Biochemist: The target is ribosome-binding factor A from Bacillota: MNNKRINRISEEVKKALSYIISNDLKDPRISPMTSVTHVDVTGDLRYAKVYISVLGNEREKDNTIKGLESAKGFIRNEIGDKVDLRYIPEPIFQLDESIERGIYMSKLIDKVNKKDKRGSTDE

The starting antibody Fv, numbered sequentially along each chain, is: VH: QVQLVQSGAEVKKPGASVKVSCKAFGYTSTDFEIHWVRQAPGQGLEWVGWIRPKNGRTNYAQKFQGRVTMTRDTSISTAYMELSRLRSDDTAVYYCARNLQGYNALAIWGQGTMVTVSS VL: DIQMTQSPSSVSASVGDRVTIACRASESVFYSLNWYQQRPGKAPQLLIYAADMLQSGVPSRFSGSGSGTDFTLTINSLQPEDFATYYCQQGYNDPLTFGGGTKLEIK

Co-folded model of the target and the binder:
């Protein structure tokens, strides 16, 4: 499978998952401040690595992952209904903390420029 | 109140077909699946398949592939399961059930339809 | 296909007892594990979904726990109306599969 086709499949799956999470799931453990940031489908098409951003504390993030994993079978069926694929990859949900990591690194850079030592203030 | 009401008991000979209906009351959304599950006398539960009334998509257990056909008529909120080339080990109670929103848990069950296959 | 193994196949207990029923999946189903009660001559009824979520209208003496491959249904303070057969079911992959059932008899 060439990278261009895998990338297209990944984008179609991302679009479907964004819709499913927003409209088709009613689990109260899933935060309304949840978004799919990107999807990486494996070259063998067996798995879709799904990166989830949740704006909230660690409990809200953990509850969101638990809710998504409780609905995995339903979600996979919904992807099959929305995306024309011969084989529907199994979604693997992971937290995407890259936005929060970027904010942390920006604050760390600011502290270094002012000769401040970063403590635990931004964590 | 959400209900699923099934057609009445059927007695069939080997080689015949049976078509069981499942009419939904108390909801209007087609975003749910209708699953079919059977239970032979004195035995456990066996999943047959599902249909999505919204678009007619189906998925069948491999054991039934080629013998089962699931259909729906959205204008009367009714799903159907037809099982062909019946044999004696198809004797069972056949249930329709609707999933819980966002899960593959079966929250609403019909009363069941006894299908007896005998010579 | 994901095989579901239930134990015990039957249990006799007294009113007021605590009963546990185990369910094991042949591969991880994550939290996609559901429990049903079936009274004689009746359709199954959903008790627990998503491993530990109590279905509306189900008494709080019922609880579920577990994840992955190992799951438990617990009935605290057993009541006479709890005489039934109990089934676990994985909702992770088609075909949906059920455990063999546990018949609970009240002494």
């Amino acid at each position: 499978m060439n990278n261009k086709r895998i990338n297209r499949i990944s984008e179609e799956v991302k679009k479907a998952l964004s819709y499913i999470i927003s409209n088709d799931l009613k689990d109260p453990r899933i935060s309304p401040m949840t978004s799919v940031t990107h999807v990486d489908v494996t070259g063998d098409l067996r798995y879709a690595k799904v990166y989830i951003s949740v704006l909230g504390n660690e409990r809200e993030k953990d509850n969101t992952i638990k809710g998504l994993e409780s609905a995995k079978g339903f979600i996979r069926n919904e992807i099959g209904d929305k995306v024309d694929l011969r084989y529907i990859p199994e979604p693997i949900f992971q937290l995407d903390e890259s936005i929060e990591r970027g904010i942390y690194m920006s604050k760390l850079i600011d502290k270094v420029n002012k000769k401040d030592k970063r403590g635990s203030t931004d964590e | 109140q959400v209900q699923l009401v099934q057609s009445g008991a059927e007695v069939k000979k080997p080689g015949a077909s049976v078509k069981v209906s499942c009419k939904a009351f108390g909801y209007t959304s087609t975003d749910f699946e209708i699953h079919w599950v059977r239970q032979a006398p004195g035995q456990g539960l066996e999943w047959v398949g599902w249909i999505r009334p919204k678009n007619g998509r189906t998925n069948y257990a491999q054991k039934f592939q080629g013998r089962v056909t699931m259909t729906r008529d959205t204008s009367i909120s009714t799903a159907y399961m037809e099982l062909s080339r019946l044999r004696s080990d198809d004797t069972a109670v056949y249930y329709c059930a609707r999933n819980l929103q966002g899960y593959n848990a079966l929250a609403i069950w019909g009363q069941g339809t006894m299908v007896t296959v005998s010579s | 296909d994901i095989q579901m193994t239930q134990s015990p196949s039957s249990v006799s207990a007294s009113v007021g007892d605590r009963v546990t029923i185990a369910c094991r999946a042949s591969e991880s189903v994550f939290y996609s594990l559901n429990w049903y009660q079936q009274r004689p001559g009746k359709a199954p009824q959903l008790l627990i979904y998503a491993a530990d979520m109590l279905q509306s209208g189900v008494p709080s003496r019922f609880s579920g726990s577990g994840s992955g491959t190992d799951f438990t249904l617990t009935i605290n303070s057993l009541q006479p109306e709890d005489f039934a057969t109990y089934y676990c079911q994985q909702g992770y992959n088609d075909p949906l599969t059920f455990g063999g059932g546990t018949k609970l008899e009240i002494k």

Structural biologist: Every structure and outcome here reflects a computational prediction of the interface, not a laboratory measurement.

Biochemist: The first trial is VL Y92W. The tyrosine rests against target K72 and E90, hydrogen-bonding to the latter. What happens?

Structural biologist: Predicted affinity is far lower, so the starting design remains the incumbent. The complex cannot be placed reliably, leaving no contacts to interpret, though tryptophan may be too bulky here.

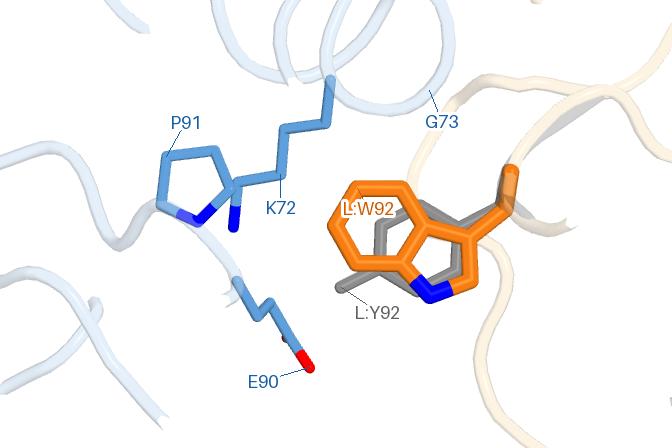
VL Y92W is shown with the old side chain gray, the new one orange, and target K72, G73, E90 and P91 blue. The close-ups each come from a single predicted structure, whose polar contacts are dashed; the text follows the consensus of the predictions, so the two can differ.

Biochemist: What about VL Y92N, replacing that same tyrosine?

Structural biologist: It greatly outperforms the start in silico and becomes the incumbent. Asparagine still meets target K72 but gives up E90, and VH R52 loses a hydrogen bond to the target N77 backbone. Those losses don't explain the gain; perhaps this spot accommodates a small polar group better than either ring.

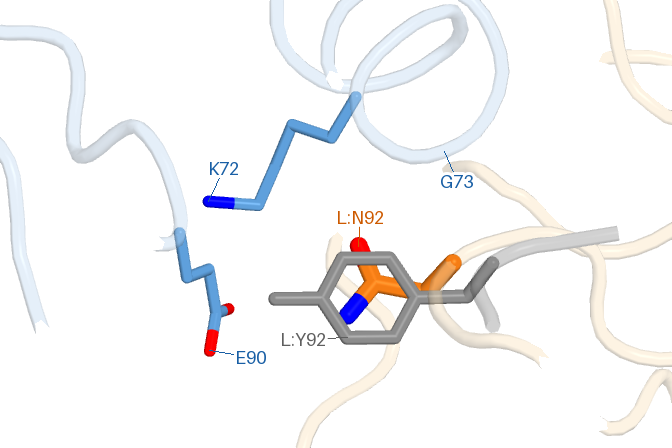
VL Y92N is shown beside target K72, G73 and E90.

Biochemist: In CDR-H3, VH N104 lies against target G73. How does N104D fare?

Structural biologist: The change is predicted to impair binding, although the contact persists and VL G91 gains a backbone hydrogen bond with target G73. One possible cost is partly burying a charge.

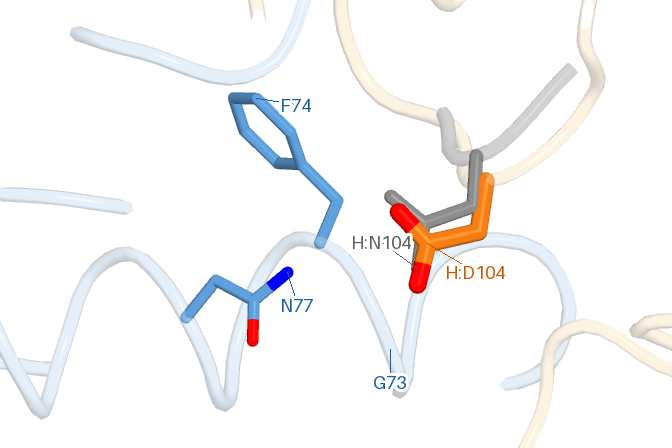
VH N104D appears with target G73, F74 and N77.

Biochemist: And VL Y31N, in CDR-L1, where tyrosine covers target K66, E69 and S70?

Structural biologist: That underperforms in silico. Asparagine reaches target K66 and S70 but no longer E69, suggesting that the ring's breadth is useful along this helix.

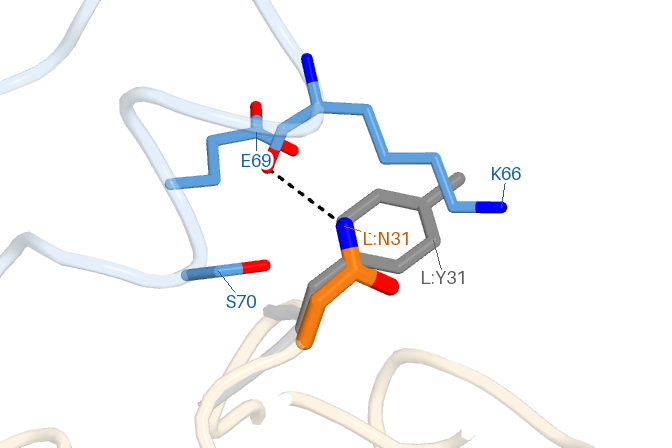
VL Y31N is drawn near target K66, E69 and S70.

Biochemist: Next comes VH R52K + VL F30Y. The CDR-H2 arginine touches target N77 and forms salt bridges with E78 and D81; the CDR-L1 phenylalanine leans on target E69 and K72.

Structural biologist: Together they are predicted to improve binding, and both enter the incumbent. Lysine keeps the salt bridges and hydrogen-bonds to the target N77 backbone, while tyrosine preserves the ring's contacts. Elsewhere, VH Q101 regains a hydrogen bond to target D24, VH K54 loses a salt bridge to target D81, and VH E33 nears the similarly charged target E78. The added hydrogen bonds may help, but neither change can be credited alone.

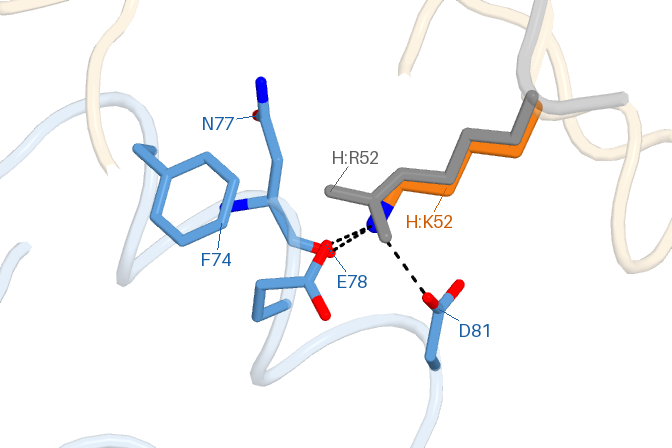
VH R52K is shown with target F74, N77, E78 and D81.

Biochemist: What of VH K52R + VL S32A? The lysine holds those contacts, and the CDR-L1 serine hydrogen-bonds to the backbone of target E69 and S70.

Structural biologist: Predicted affinity is lower. Arginine retains the salt bridges without the bond to target N77, and alanine only grazes the serine's partners. Losing hydrogen bonds to the helix backbone is a plausible cause, though the two effects can't be separated.

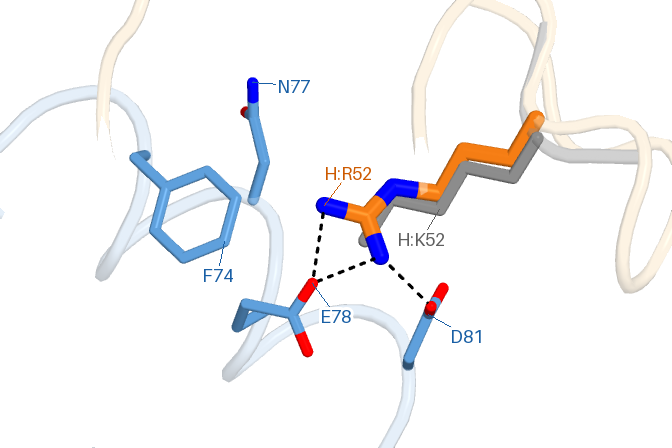
VH K52R appears beside target F74, N77, E78 and D81.

Biochemist: VH Q101, in CDR-H3, hydrogen-bonds to the target D24 backbone and lies along K26. What does Q101G do?

Structural biologist: It is predicted to diminish binding. Glycine loses the bond and hardly reaches target K26; it may also loosen the loop.

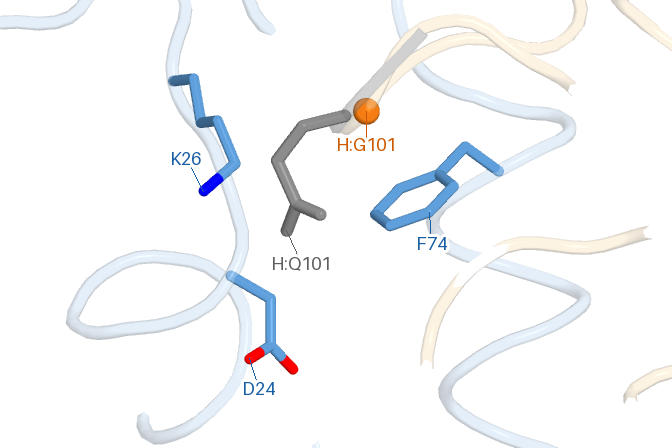
VH Q101G is drawn with target D24, K26 and F74.

Biochemist: Its neighbour, VH G102, lightly brushes target D24, L25, A71 and F74. How about G102V?

Structural biologist: Valine underperforms by a wide margin in silico, with no dependable arrangement of the complex. I would infer that the loop needs glycine's small size or its unusual backbone freedom.

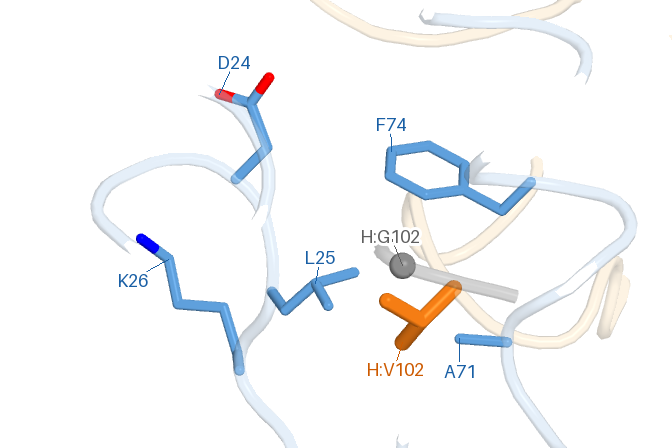
VH G102V is shown among target D24, L25, K26, A71 and F74.

Biochemist: Then VH Y103G. This tyrosine sits against target D27 and S70, with a hydrogen bond to D27.

Structural biologist: Predicted affinity is lower than the incumbent's. Glycine merely skims target F74, and nearby contacts shift, with VH N104 leaving target G73 and VL S32 losing its bond to target E69. Removing the side chain probably costs both a polar anchor and support for its neighbours.

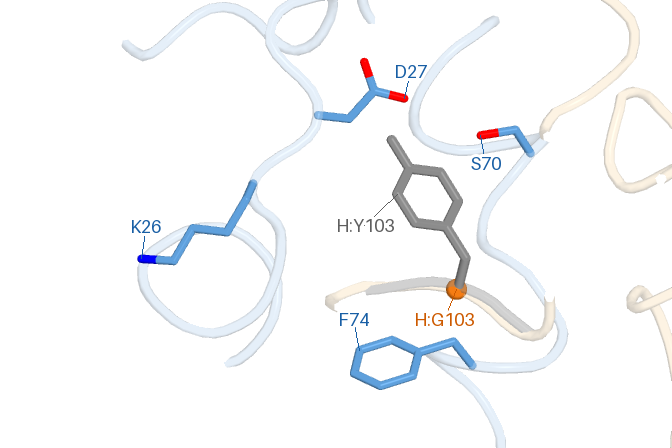
VH Y103G appears with target K26, D27, S70 and F74.

Biochemist: In CDR-H2, VH R57 bonds to the target N77 backbone, touches G80 and forms a salt bridge with D81. What follows from R57T?

Structural biologist: It is predicted to impair binding. Threonine makes only faint contact with target D81, and seems to lack the reach and charge suited to this acidic helix end.

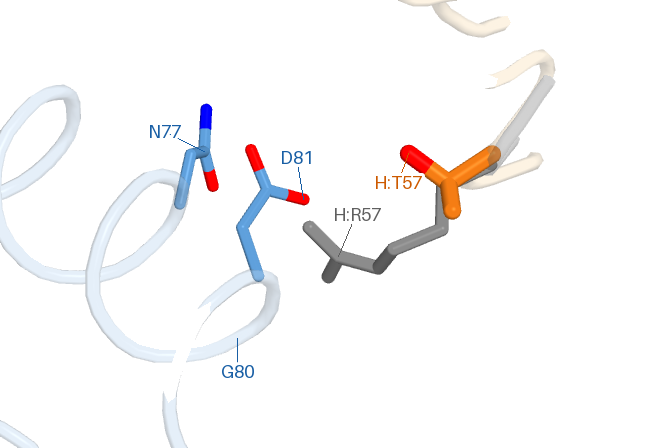
VH R57T is drawn beside target N77, G80 and D81.

Biochemist: And VL Y30D, where the ring lies across target E69 and K72?

Structural biologist: This trial underperforms in silico. Aspartate forms a salt bridge with target K72 but also sits close to negatively charged E69. Repulsion and lost aromatic surface may outweigh the new pairing.

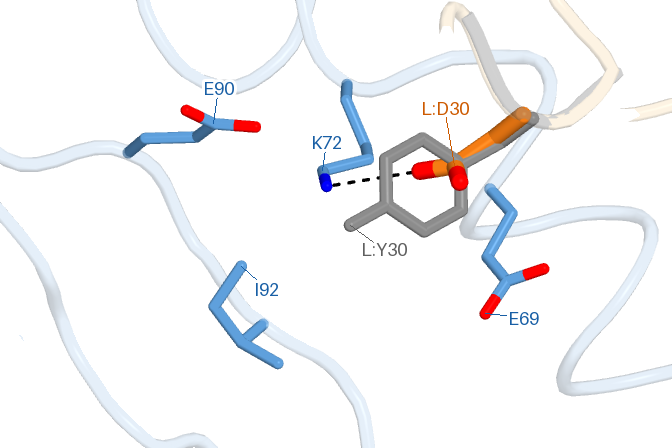
VL Y30D is shown near target E69, K72, E90 and I92.

Biochemist: Back at the tyrosine contacting target D27 and S70, how does VH Y103R compare?

Structural biologist: Predicted affinity is about the same, so the incumbent keeps tyrosine. Arginine forms a salt bridge with target D27 and a hydrogen bond with S70, but approaches positively charged R29. VH K54 gains salt bridges to target E78 and D81, while VH Q101 loses its bond to target D24. The gains and losses may cancel.

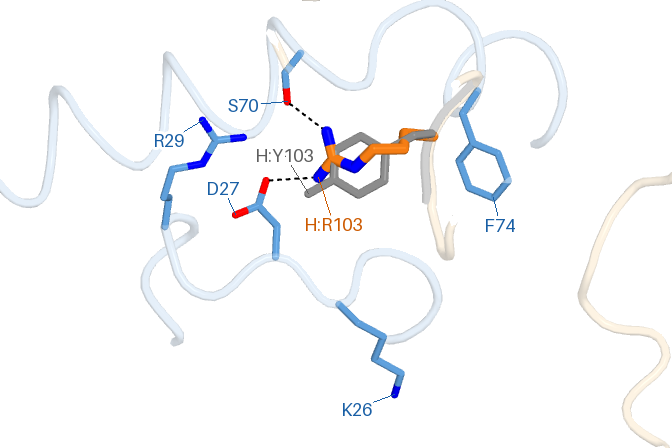
VH Y103R appears among target K26, D27, R29, S70 and F74.

Biochemist: What about VH K52H? The lysine pairs with target E78 and D81 and bonds to the N77 backbone.

Structural biologist: That is predicted to diminish binding sharply. Histidine scarcely contacts either acid. Shorter and mostly neutral, it probably cannot replace the salt bridges that both lysine and arginine supply.

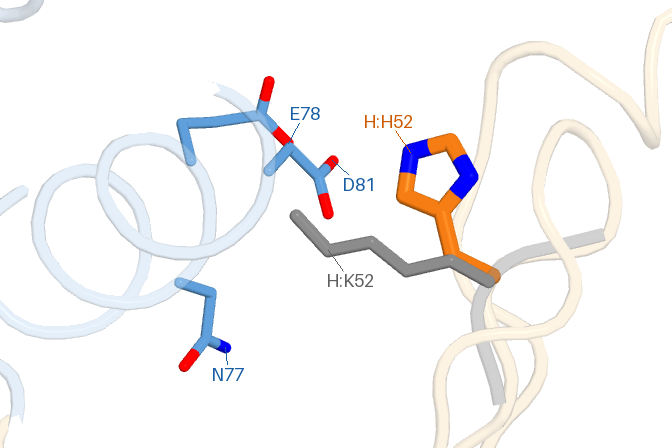
VH K52H is drawn with target N77, E78 and D81.

Biochemist: In CDR-H1, VH E33 hydrogen-bonds to target N77 and sits near E78. How does E33Y fare?

Structural biologist: The change is predicted to boost binding and joins the incumbent. Tyrosine nestles against target F74, N77 and E78, hydrogen-bonding to E78 and the N77 backbone. Broader contact and relief of charge repulsion likely outweigh the hydrogen bonds that VH K52 and Q101 lose.

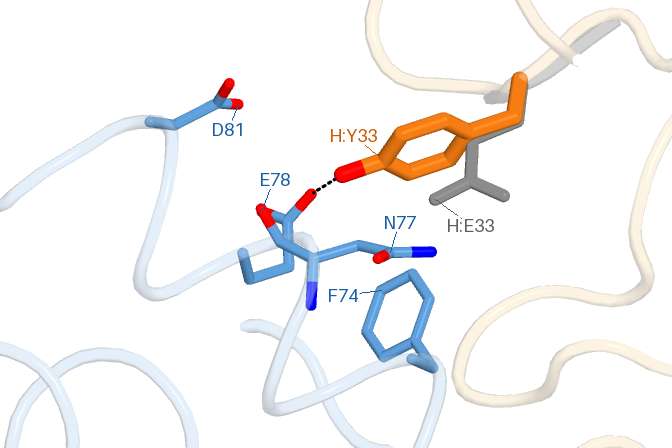
VH E33Y is shown beside target F74, N77, E78 and D81.

Biochemist: Which design is best overall?

Structural biologist: The one carrying VH E33Y + VH R52K + VL F30Y + VL Y92N. Its interface is modelled with confidence, and its predicted affinity is far higher than the start's: VH: QVQLVQSGAEVKKPGASVKVSCKAFGYTSTDFYIHWVRQAPGQGLEWVGWIKPKNGRTNYAQKFQGRVTMTRDTSISTAYMELSRLRSDDTAVYYCARNLQGYNALAIWGQGTMVTVSS VL: DIQMTQSPSSVSASVGDRVTIACRASESVYYSLNWYQQRPGKAPQLLIYAADMLQSGVPSRFSGSGSGTDFTLTINSLQPEDFATYYCQQGNNDPLTFGGGTKLEIK

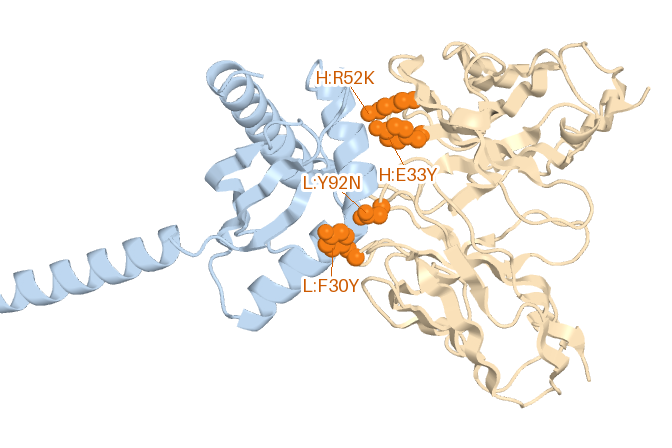
The whole final complex shows the target in pale blue, the binder in pale orange, and side chains differing from the start as orange spheres.

Biochemist: So what does this target want from a binder?

Structural biologist: The predictions favor long, positive side chains at VH 52 and 57, facing the target's acidic E78 and D81 patch, with tyrosine at VH 33 beside them. Along target K66 to K72, they favor aromatic rings at VL 30 and 31, a compact asparagine at VL 92 and possibly serine at VL 32. Near target D24 to D27, they prefer glutamine at VH 101, glycine at VH 102, and a long hydrogen-bond donor, tyrosine or arginine, at VH 103.

They argue against acids at VL 30, VH 33 and VH 104, and against trimming VH 57, 101 or 103. The largest predicted penalties come from bulk at VL 92 or VH 102, and from histidine at VH 52.